# Shaping a nanobody against an HTH cro/C1-type protein

The target is an HTH cro/C1-type domain-containing protein from Gammaproteobacteria.

Target sequence: MPNNQHVKRVAKIIGTQVELAKRLGVKPATVNQWVTGVRRVPPIRAVQMEDITDGVVSRIDLCPNFPWQTLEKAG

Starting nanobody: QVQLQESGGGLVEAGGSLRLSCLGSGLTSSIRVNGWFRQAPGKEREFVASIARRSGSTNYADSVKGRFTISRDNAKNTVYLQMSSLKPEDTAVYYCAGFSPEDLAVWGQGTQVTVSS

The predicted pose of the binder on its target:
């Protein structure tokens, strides 16, 4: 899997990876693990990052393996 | 095309206040997040503040929290940075930015802020 560059984009929009970690309530190491691809972005964190960027970076891009379309239809 | 133009920079004494403006023109509706960044000589451009267009949610660098306020006037298509309690270390060129889902950040040309002791 390629590194998740979408997390890097979120970090640049709101500040730094450290600031993103503070905003999300996670450790900076966790954000780095997402950036490097060591850990996948969880669906709830993808939603949070989409919200704080006002849709600039989508949850689908951040967490592509989650069935967003099925969940949206279930409403 | 989206264009951003900063204004309001200048020389101010330490402890003083200054309000920067960022006027947008063109297809500005595509911009979802506006931000202010700054760059001092010999340093990398650093994040100062951002505001989400729809939610109004704001973020600030630790170095400016409590002293700077970002805001947006949608009717005037203008983003503001109210700076107070200014310090010499706030001296920099301040850049307005706009971020959209489609592509690249849009940047203004910058406005110089100089804080003298």
């Amino acid at each position: 899997m390629p590194n998740n560059q979408h997390v890097k984009r979120v970090a640049k929009i709101i500040g730094t990876q450290v600031e993103l970690a503070k905003r999300l309530g996670v450790k900076p190491a966790t954000v780095n693990q997402w950036v490097t691809g060591v850990r996948r972005v969880p669906p709830i964190r993808a939603v949070q990052m989409e919200d704080i960027t006002d849709g600039v970076v989508s949850r689908i891009d951040l967490c592509p393996n989650f069935p967003w379309q099925t969940l949206e239809k279930a409403g | 095309q989206v264009q951003l133009q900063e204004s309001g920079g200048g020389l101010v004494e330490a402890g003083g206040s200054l309000r920067l403006s960022c006027l947008g023109s063109g297809l500005t509706s595509s911009i979802r997040v506006n931000g202010w960044f700054r760059q001092a000589p010999g340093k990398e451009r650093e994040f100062v503040a951002s505001i989400a267009r729809r939610s109004g949610s704001t973020n600030y660098a630790d170095s400016v929290k409590g002293r700077f306020t970002i805001s947006r006037d949608n009717a005037k298509n203008t983003v503001y940075l109210q700076m107070s309690s200014l310090k010499p270390e706030d001296t920099a060129v301040y850049y307005c930015a706009g971020f959209s889902p489609e592509d690249l950040a849009v940047w203004g040309q910058g406005t110089q802020v100089t804080v003298s002791s």

Every structure and outcome here is a model's prediction, untested by experiment.

## CDR2 and the target's Arg23

The first trial puts glycine in place of Ser57 in the nanobody's CDR2 loop (numbering runs sequentially along each chain). The serine hydrogen-bonds to the target's Arg23. A note on this swap: predicted binding stays about where it was. Glycine makes no lasting contact, which suggests the bond is worth little, and the starting design remains the current lead.

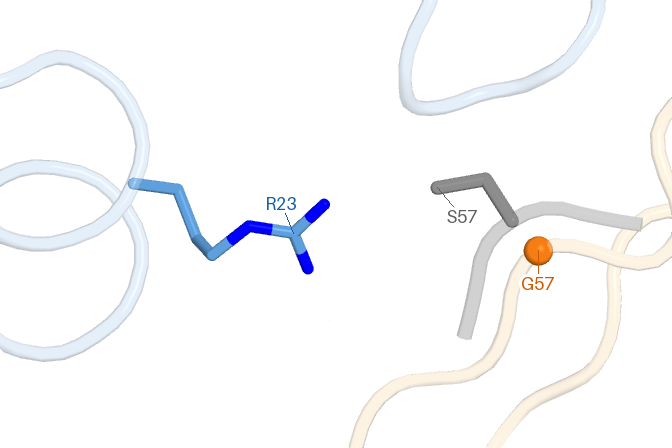
Glycine in place of Ser57 beside the target's Arg23, with the old side chain in gray, the new residue in orange and the target's residues in blue. Only one of the repeated predictions is pictured each time, with dashes for its possible hydrogen bonds; the text counts only contacts that most of the models share.

Next comes tryptophan in place of Ser57, the same partner of the target's Arg23. Introduce it and what you get is no real shift in predicted binding. The ring rests against Arg23, perhaps making up for the lost bond. This position seems to accept both the smallest and the largest residue, and the serine stays.

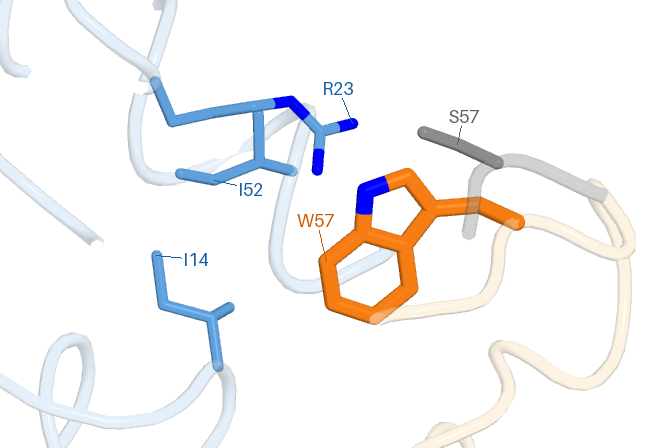
Tryptophan in place of Ser57, with the target's Ile14, Arg23 and Ile52.

## Around the target's Ile13, Arg9 and Asp54

In CDR1, a trial puts arginine in place of Val33, which nestles against the target's Ile13, Thr53 and Val56. The way I see it, this is a loss for predicted binding. The nanobody no longer has a reliable modelled position on the target, probably because a long, charged side chain suits this largely nonpolar patch poorly. Valine stays.

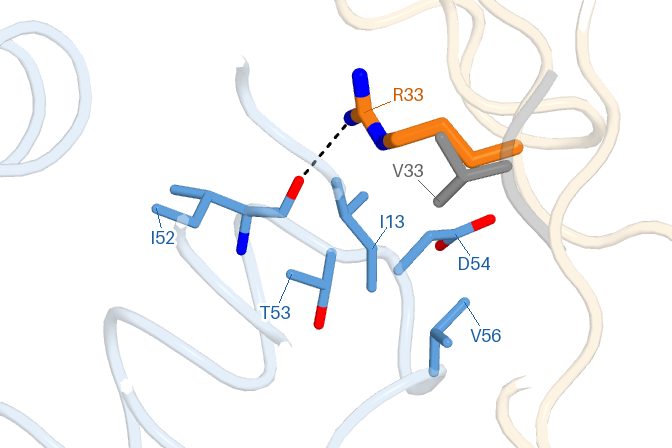
Arginine in place of Val33, with the target's Ile13, Thr53 and Val56.

In CDR3, aspartate goes in place of Ser100, whose backbone hydrogen-bonds to the target's Arg9. The swap is worth a look because it impairs predicted binding, so it is dropped. No dependable arrangement of the complex emerges, leaving the cause unclear. An acid near an arginine sounds attractive, but a backbone bond does not mean the side chain points toward that partner.

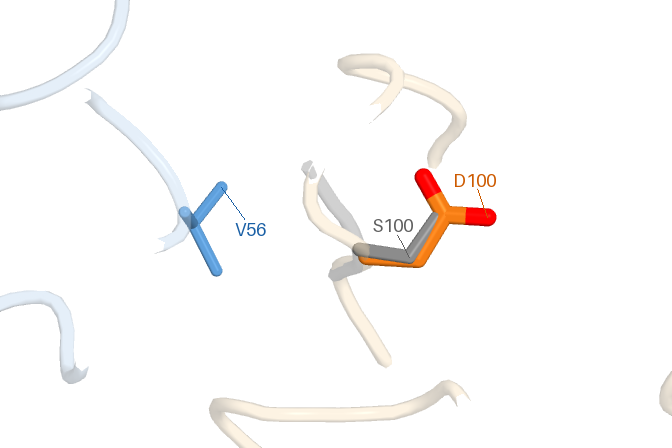
Aspartate in place of Ser100, with the target's Val56.

Back in CDR2, asparagine goes in place of the binder's Arg54, which lies against the target's Asp54 and bonds to it through its own backbone. The note here is that predicted binding holds roughly steady. Asparagine keeps both contacts, so they apparently need no positive charge. The current lead keeps its arginine.

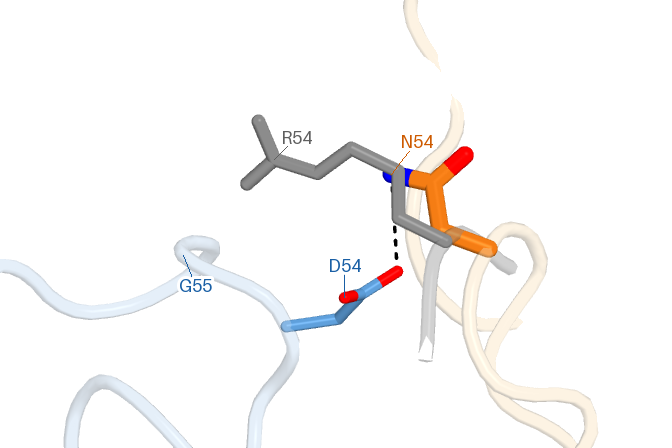
Asparagine in place of Arg54, with the target's Asp54 and Gly55.

Nearby, a trial puts isoleucine in place of the binder's Ala52, which also touches the target's Asp54. Make this swap and you get a decline in predicted binding, so alanine stays. The model cannot place the variant with confidence. Isoleucine branches right next to the backbone, and that shape may sit awkwardly here.

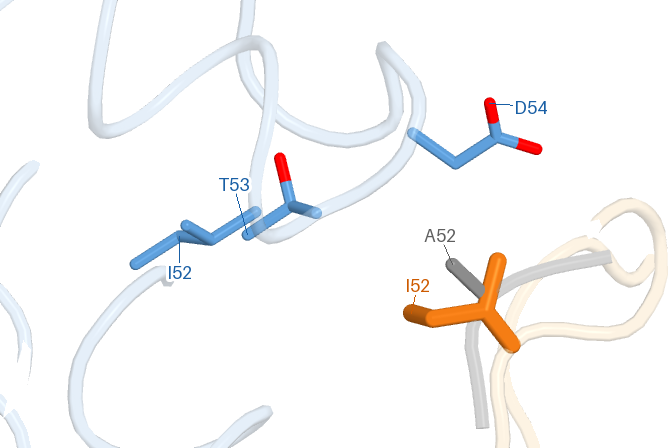
Isoleucine in place of the binder's Ala52, with the target's Ile52, Thr53 and Asp54.

The next trial puts threonine in place of Ala105, a CDR3 residue with no lasting target contact. As I see it, this is a large gain for predicted binding, and it becomes the current lead. Thr105 hydrogen-bonds to the target's Arg9. Elsewhere, the binder's Phe37 meets the target's Lys12, its Ser50 bonds to the backbone of the target's Ile13, and its Asn59 settles against the target's Ile14. The new hydroxyl may supply an anchor that seats the whole binding face more snugly on this helix.

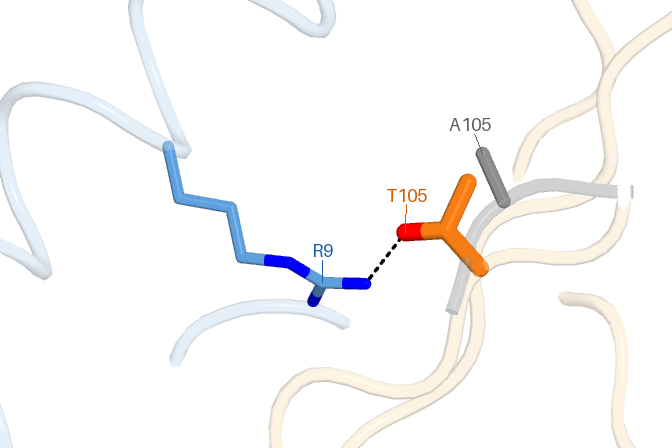
Threonine in place of Ala105, with the target's Arg9.

## The CDR1 and CDR2 face

With Thr105 carried forward, glutamine goes in place of the binder's Arg32. The arginine hydrogen-bonds to the backbone of the target's Asp54 and leans on the neighboring Val56. This swap deserves a look because it weakens predicted binding. Glutamine still touches Val56 but loses the bond, likely because it lacks arginine's reach. Arg32 stays.

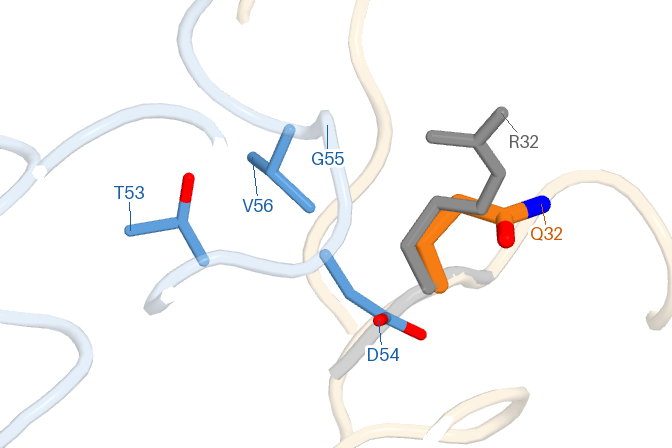
Glutamine in place of Arg32, with the target's Thr53, Asp54, Gly55 and Val56.

Next is leucine in place of the binder's Asn59, which touches the target's Ile14 and hydrogen-bonds to its Arg23. A note on this one: predicted binding falls sharply, and the swap is set aside. Leucine contacts both residues, but its side chain cannot form a hydrogen bond. Since it is close to asparagine in size, the likely problem is a greasy group where Arg23 had a polar partner.

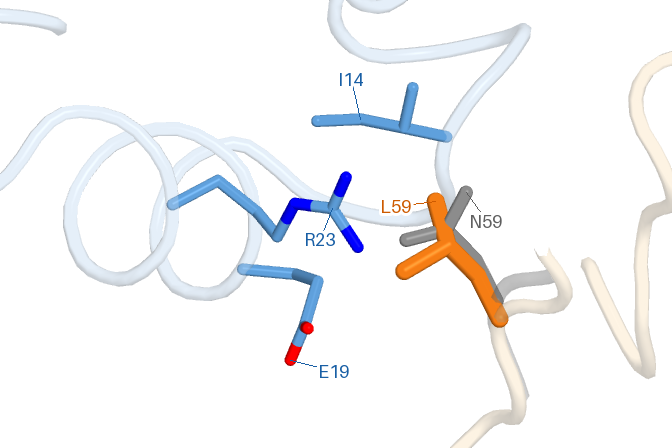
Leucine in place of Asn59, with the target's Ile14, Glu19 and Arg23.

Another trial puts aspartate in place of the binder's Ser55, which only grazes the target's Asp54. Introduce it and the result is a decline in predicted binding, so it is not kept. Asp55 has no lasting contact, and the binder's Ala52 comes away from the target's Asp54. Other changes look helpful: the binder's Arg54 gains a salt bridge to that aspartate, and its Asp62 and Lys65 no longer sit near like charges on the target, Glu19 and Lys22. Repulsion between the new acid and the target's Asp54 may outweigh these, though the contacts do not settle it.

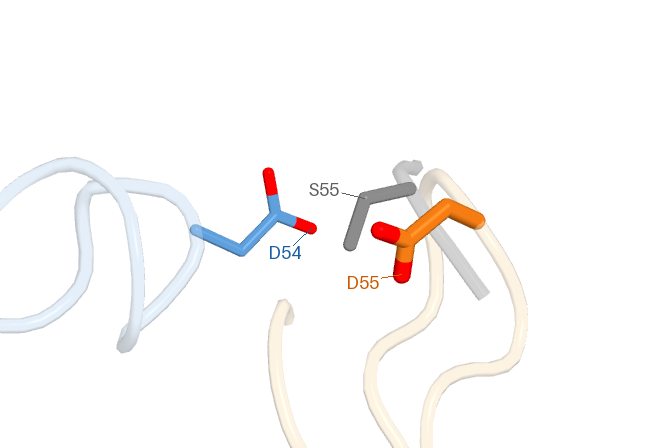
Aspartate in place of Ser55, with the target's Asp54.

Then comes tryptophan in place of the binder's Ser50, which hydrogen-bonds to the backbone of the target's Ile13. To my eye, this is a heavy loss for predicted binding, and serine stays. The modelled complex has no trustworthy arrangement. A serine that reaches the target's backbone probably leaves too little space for a double ring.

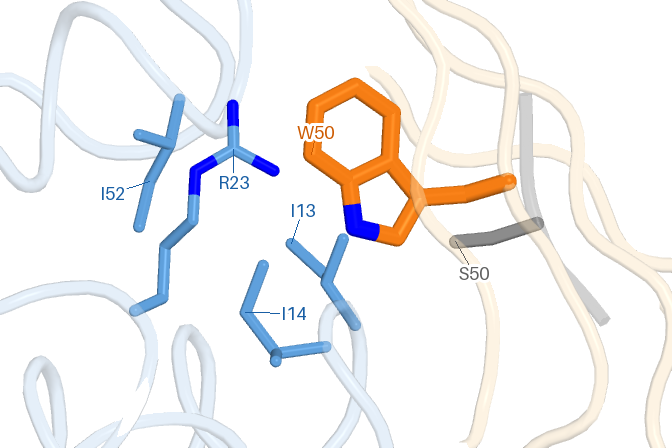
Tryptophan in place of Ser50, with the target's Ile13, Ile14, Arg23 and Ile52.

The next swap is phenylalanine in place of the binder's Ala52, which rests on the target's Asp54. It is worth a look because it improves predicted binding, and it joins Thr105 in the current lead. The ring spreads across the target's Ile13, Ile52, Thr53 and Asp54, while the binder's Phe99 picks up the target's Lys12. In exchange, the binder's Val33 lets go of the target's Thr53 and Val56, and its Arg54 loses the backbone bond to the target's Asp54. Given the isoleucine result, shape may matter more than bulk, with a flat ring fitting where an early branch does not. The two were tried on different leads, however.

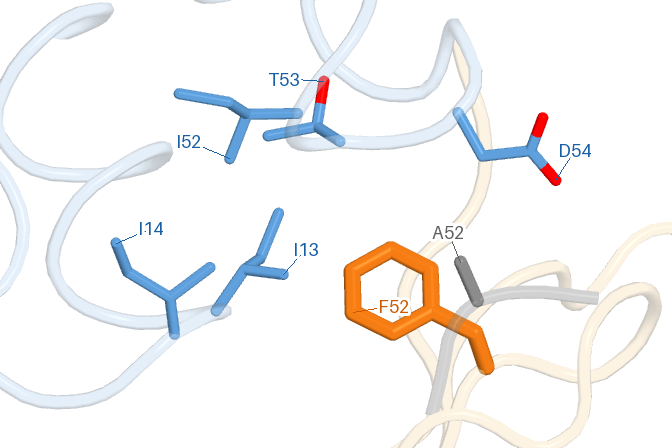
Phenylalanine in place of the binder's Ala52, with the target's Ile13, Ile52, Thr53 and Asp54.

## The target helix carrying Arg9, Lys12 and Ile13

A paired trial puts tryptophan in place of Ser50 and tyrosine in place of Phe99 on the binder. The serine bonds to the backbone of the target's Ile13, and the phenylalanine lies against the target's Lys12 and Ile13. The note on this pair is that predicted binding drops steeply, so neither is kept. The model finds no convincing way to seat the nanobody. Crowding by Trp50 could be enough to explain that, so the tyrosine's share cannot be read from this trial.

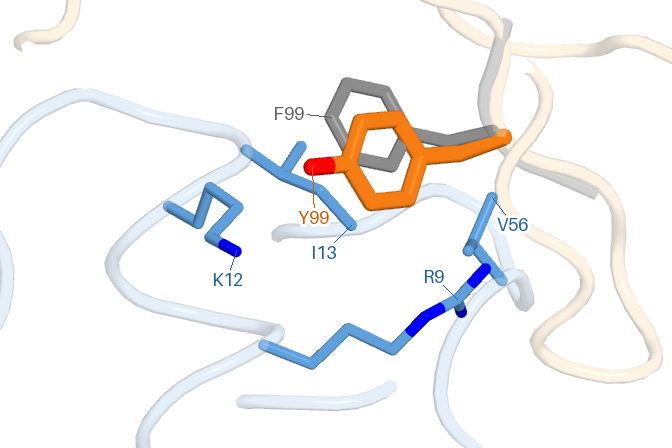
Tyrosine in place of Phe99, with the variant overlaid on the earlier design's pose beside the target's Arg9, Lys12, Ile13 and Val56.

Further along CDR3, proline goes in place of Leu104, whose backbone hydrogen-bonds to the target's Arg9. Bring it in and you get an improvement in predicted binding, making this the current lead. Pro104 only brushes Arg9, while the binder's Phe99 gains contact with the target's Val56. Proline restricts the backbone, so it may hold the loop in a shape that is worth more than the lost bond.

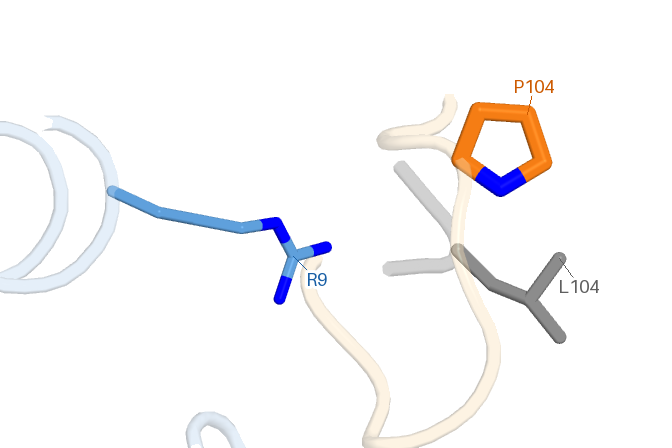
Proline in place of Leu104, with the target's Arg9.

Aspartate in place of Ser100 now returns, on a binder carrying Phe52, Pro104 and Thr105. The serine's backbone still bonds to the target's Arg9. The way I read it, this is a large loss for predicted binding, and serine stays. The backbone bond survives and no salt bridge appears, so the contacts offer no direct explanation. One possibility that fits both attempts is that a charge is costly near the target's nonpolar Val56.

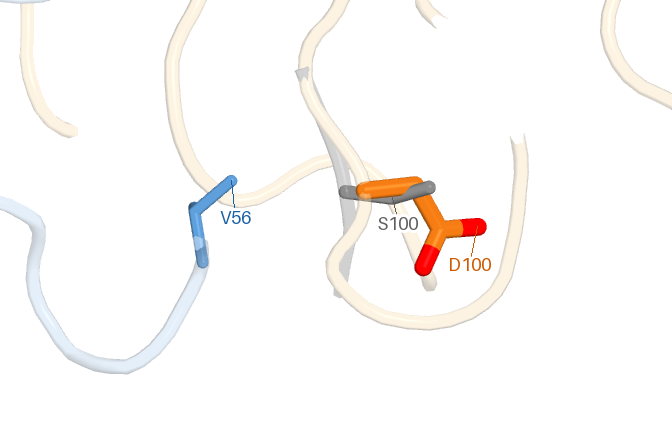
Aspartate in place of Ser100, shown with the target's Val56.

Tyrosine in place of the binder's Phe99 is next tried alone. The phenylalanine touches the target's Lys12, Ile13 and Val56. The swap merits a look because it badly impairs predicted binding, and it is discarded. Tyrosine keeps Ile13 and Val56 but loses Lys12, although the binder's Phe52 gains the target's Ile14. The only addition is a hydroxyl, which probably lacks room or a partner here and shifts the ring.

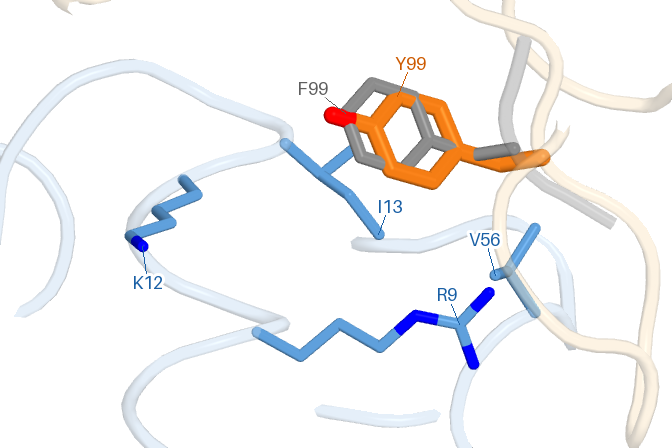
Tyrosine in place of Phe99, with the target's Arg9, Lys12, Ile13 and Val56.

Another trial puts serine in place of the binder's Thr105, which hydrogen-bonds to the target's Arg9. A note on this swap: predicted binding goes down a long way, so threonine stays. Serine makes no lasting contact despite its hydroxyl, and the binder's Phe99 loses the target's Val56. With alanine also faring poorly, the position seems to need both the hydroxyl and the methyl branch that may keep it aimed at Arg9.

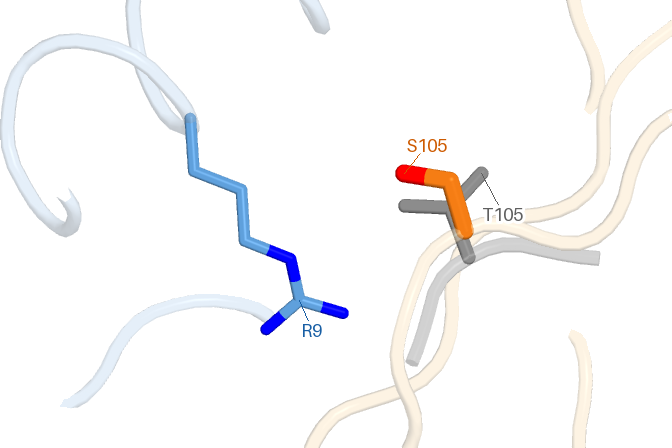
Serine in place of Thr105, with the target's Arg9.

## The edges of CDR1 and CDR2

This trial combines arginine in place of Ser30 with threonine in place of Ser55. Neither binder serine has a steady hold on the target in the current lead. Introduce both and what you get is an improvement in predicted binding, so both are kept. Neither new residue makes a lasting contact, which leaves the gain without a direct explanation. Loop shape or overall charge may contribute, and neither swap can be credited alone.

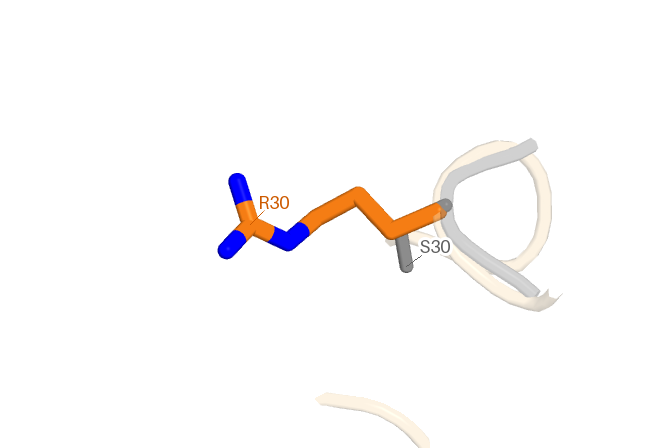
Arginine in place of Ser30, with no target residue near enough to be drawn.

## The whole interface

That variant is the best design overall, predicted to bind far better than the start and modelled with a confident interface. It carries Arg30, Phe52, Thr55, Pro104 and Thr105.

Final nanobody: QVQLQESGGGLVEAGGSLRLSCLGSGLTSRIRVNGWFRQAPGKEREFVASIFRRTGSTNYADSVKGRFTISRDNAKNTVYLQMSSLKPEDTAVYYCAGFSPEDPTVWGQGTQVTVSS

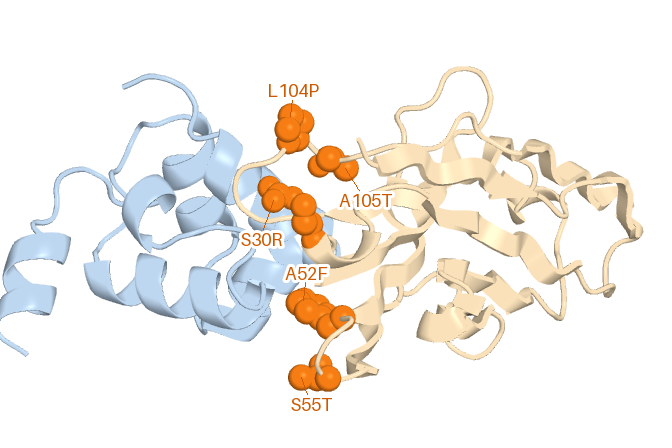
The whole final complex, with the target in pale blue, the binder in pale orange and the side chains that differ from the start as orange spheres.

The predictions favor a binder that covers the target's Ile13 and its neighbors with nonpolar side chains. The binder's Val33, Phe52 and Phe99 converge on that isoleucine, with Phe52 also spanning the target's Ile52 through Asp54. From the framework, Phe37 covers the target's Lys12 and Phe47 its Ile14 and Gly15, while CDR3's Pro101 meets the target's Val56.

Around that core, they favor well-placed polar groups: a long arginine at binder position 32 for the backbone of the target's Asp54, a small serine at 50 for the backbone of its Ile13, and asparagine at 59 for its Arg23. In CDR3 they prefer Ser100, Pro104 and Thr105. In the final model the target's Arg9 is held by the backbones of the binder's Ser100 and Asp103, so Thr105 may matter as much for loop shape as for the direct bond seen earlier. Binder positions 54 and 57 look tolerant in the starting design, though Arg54 ends up in a salt bridge with the target's Asp54. Arg30 and Thr55 are supported only as a pair.

On the binder, the predictions argue against arginine at 33, aspartate at 55 or 100, tryptophan's bulk at 50 and isoleucine's early branch at 52. They also warn against swaps that look mild: glutamine at 32, leucine at 59, tyrosine at 99 and serine at 105 each resemble the residue they replace, and each costs predicted binding.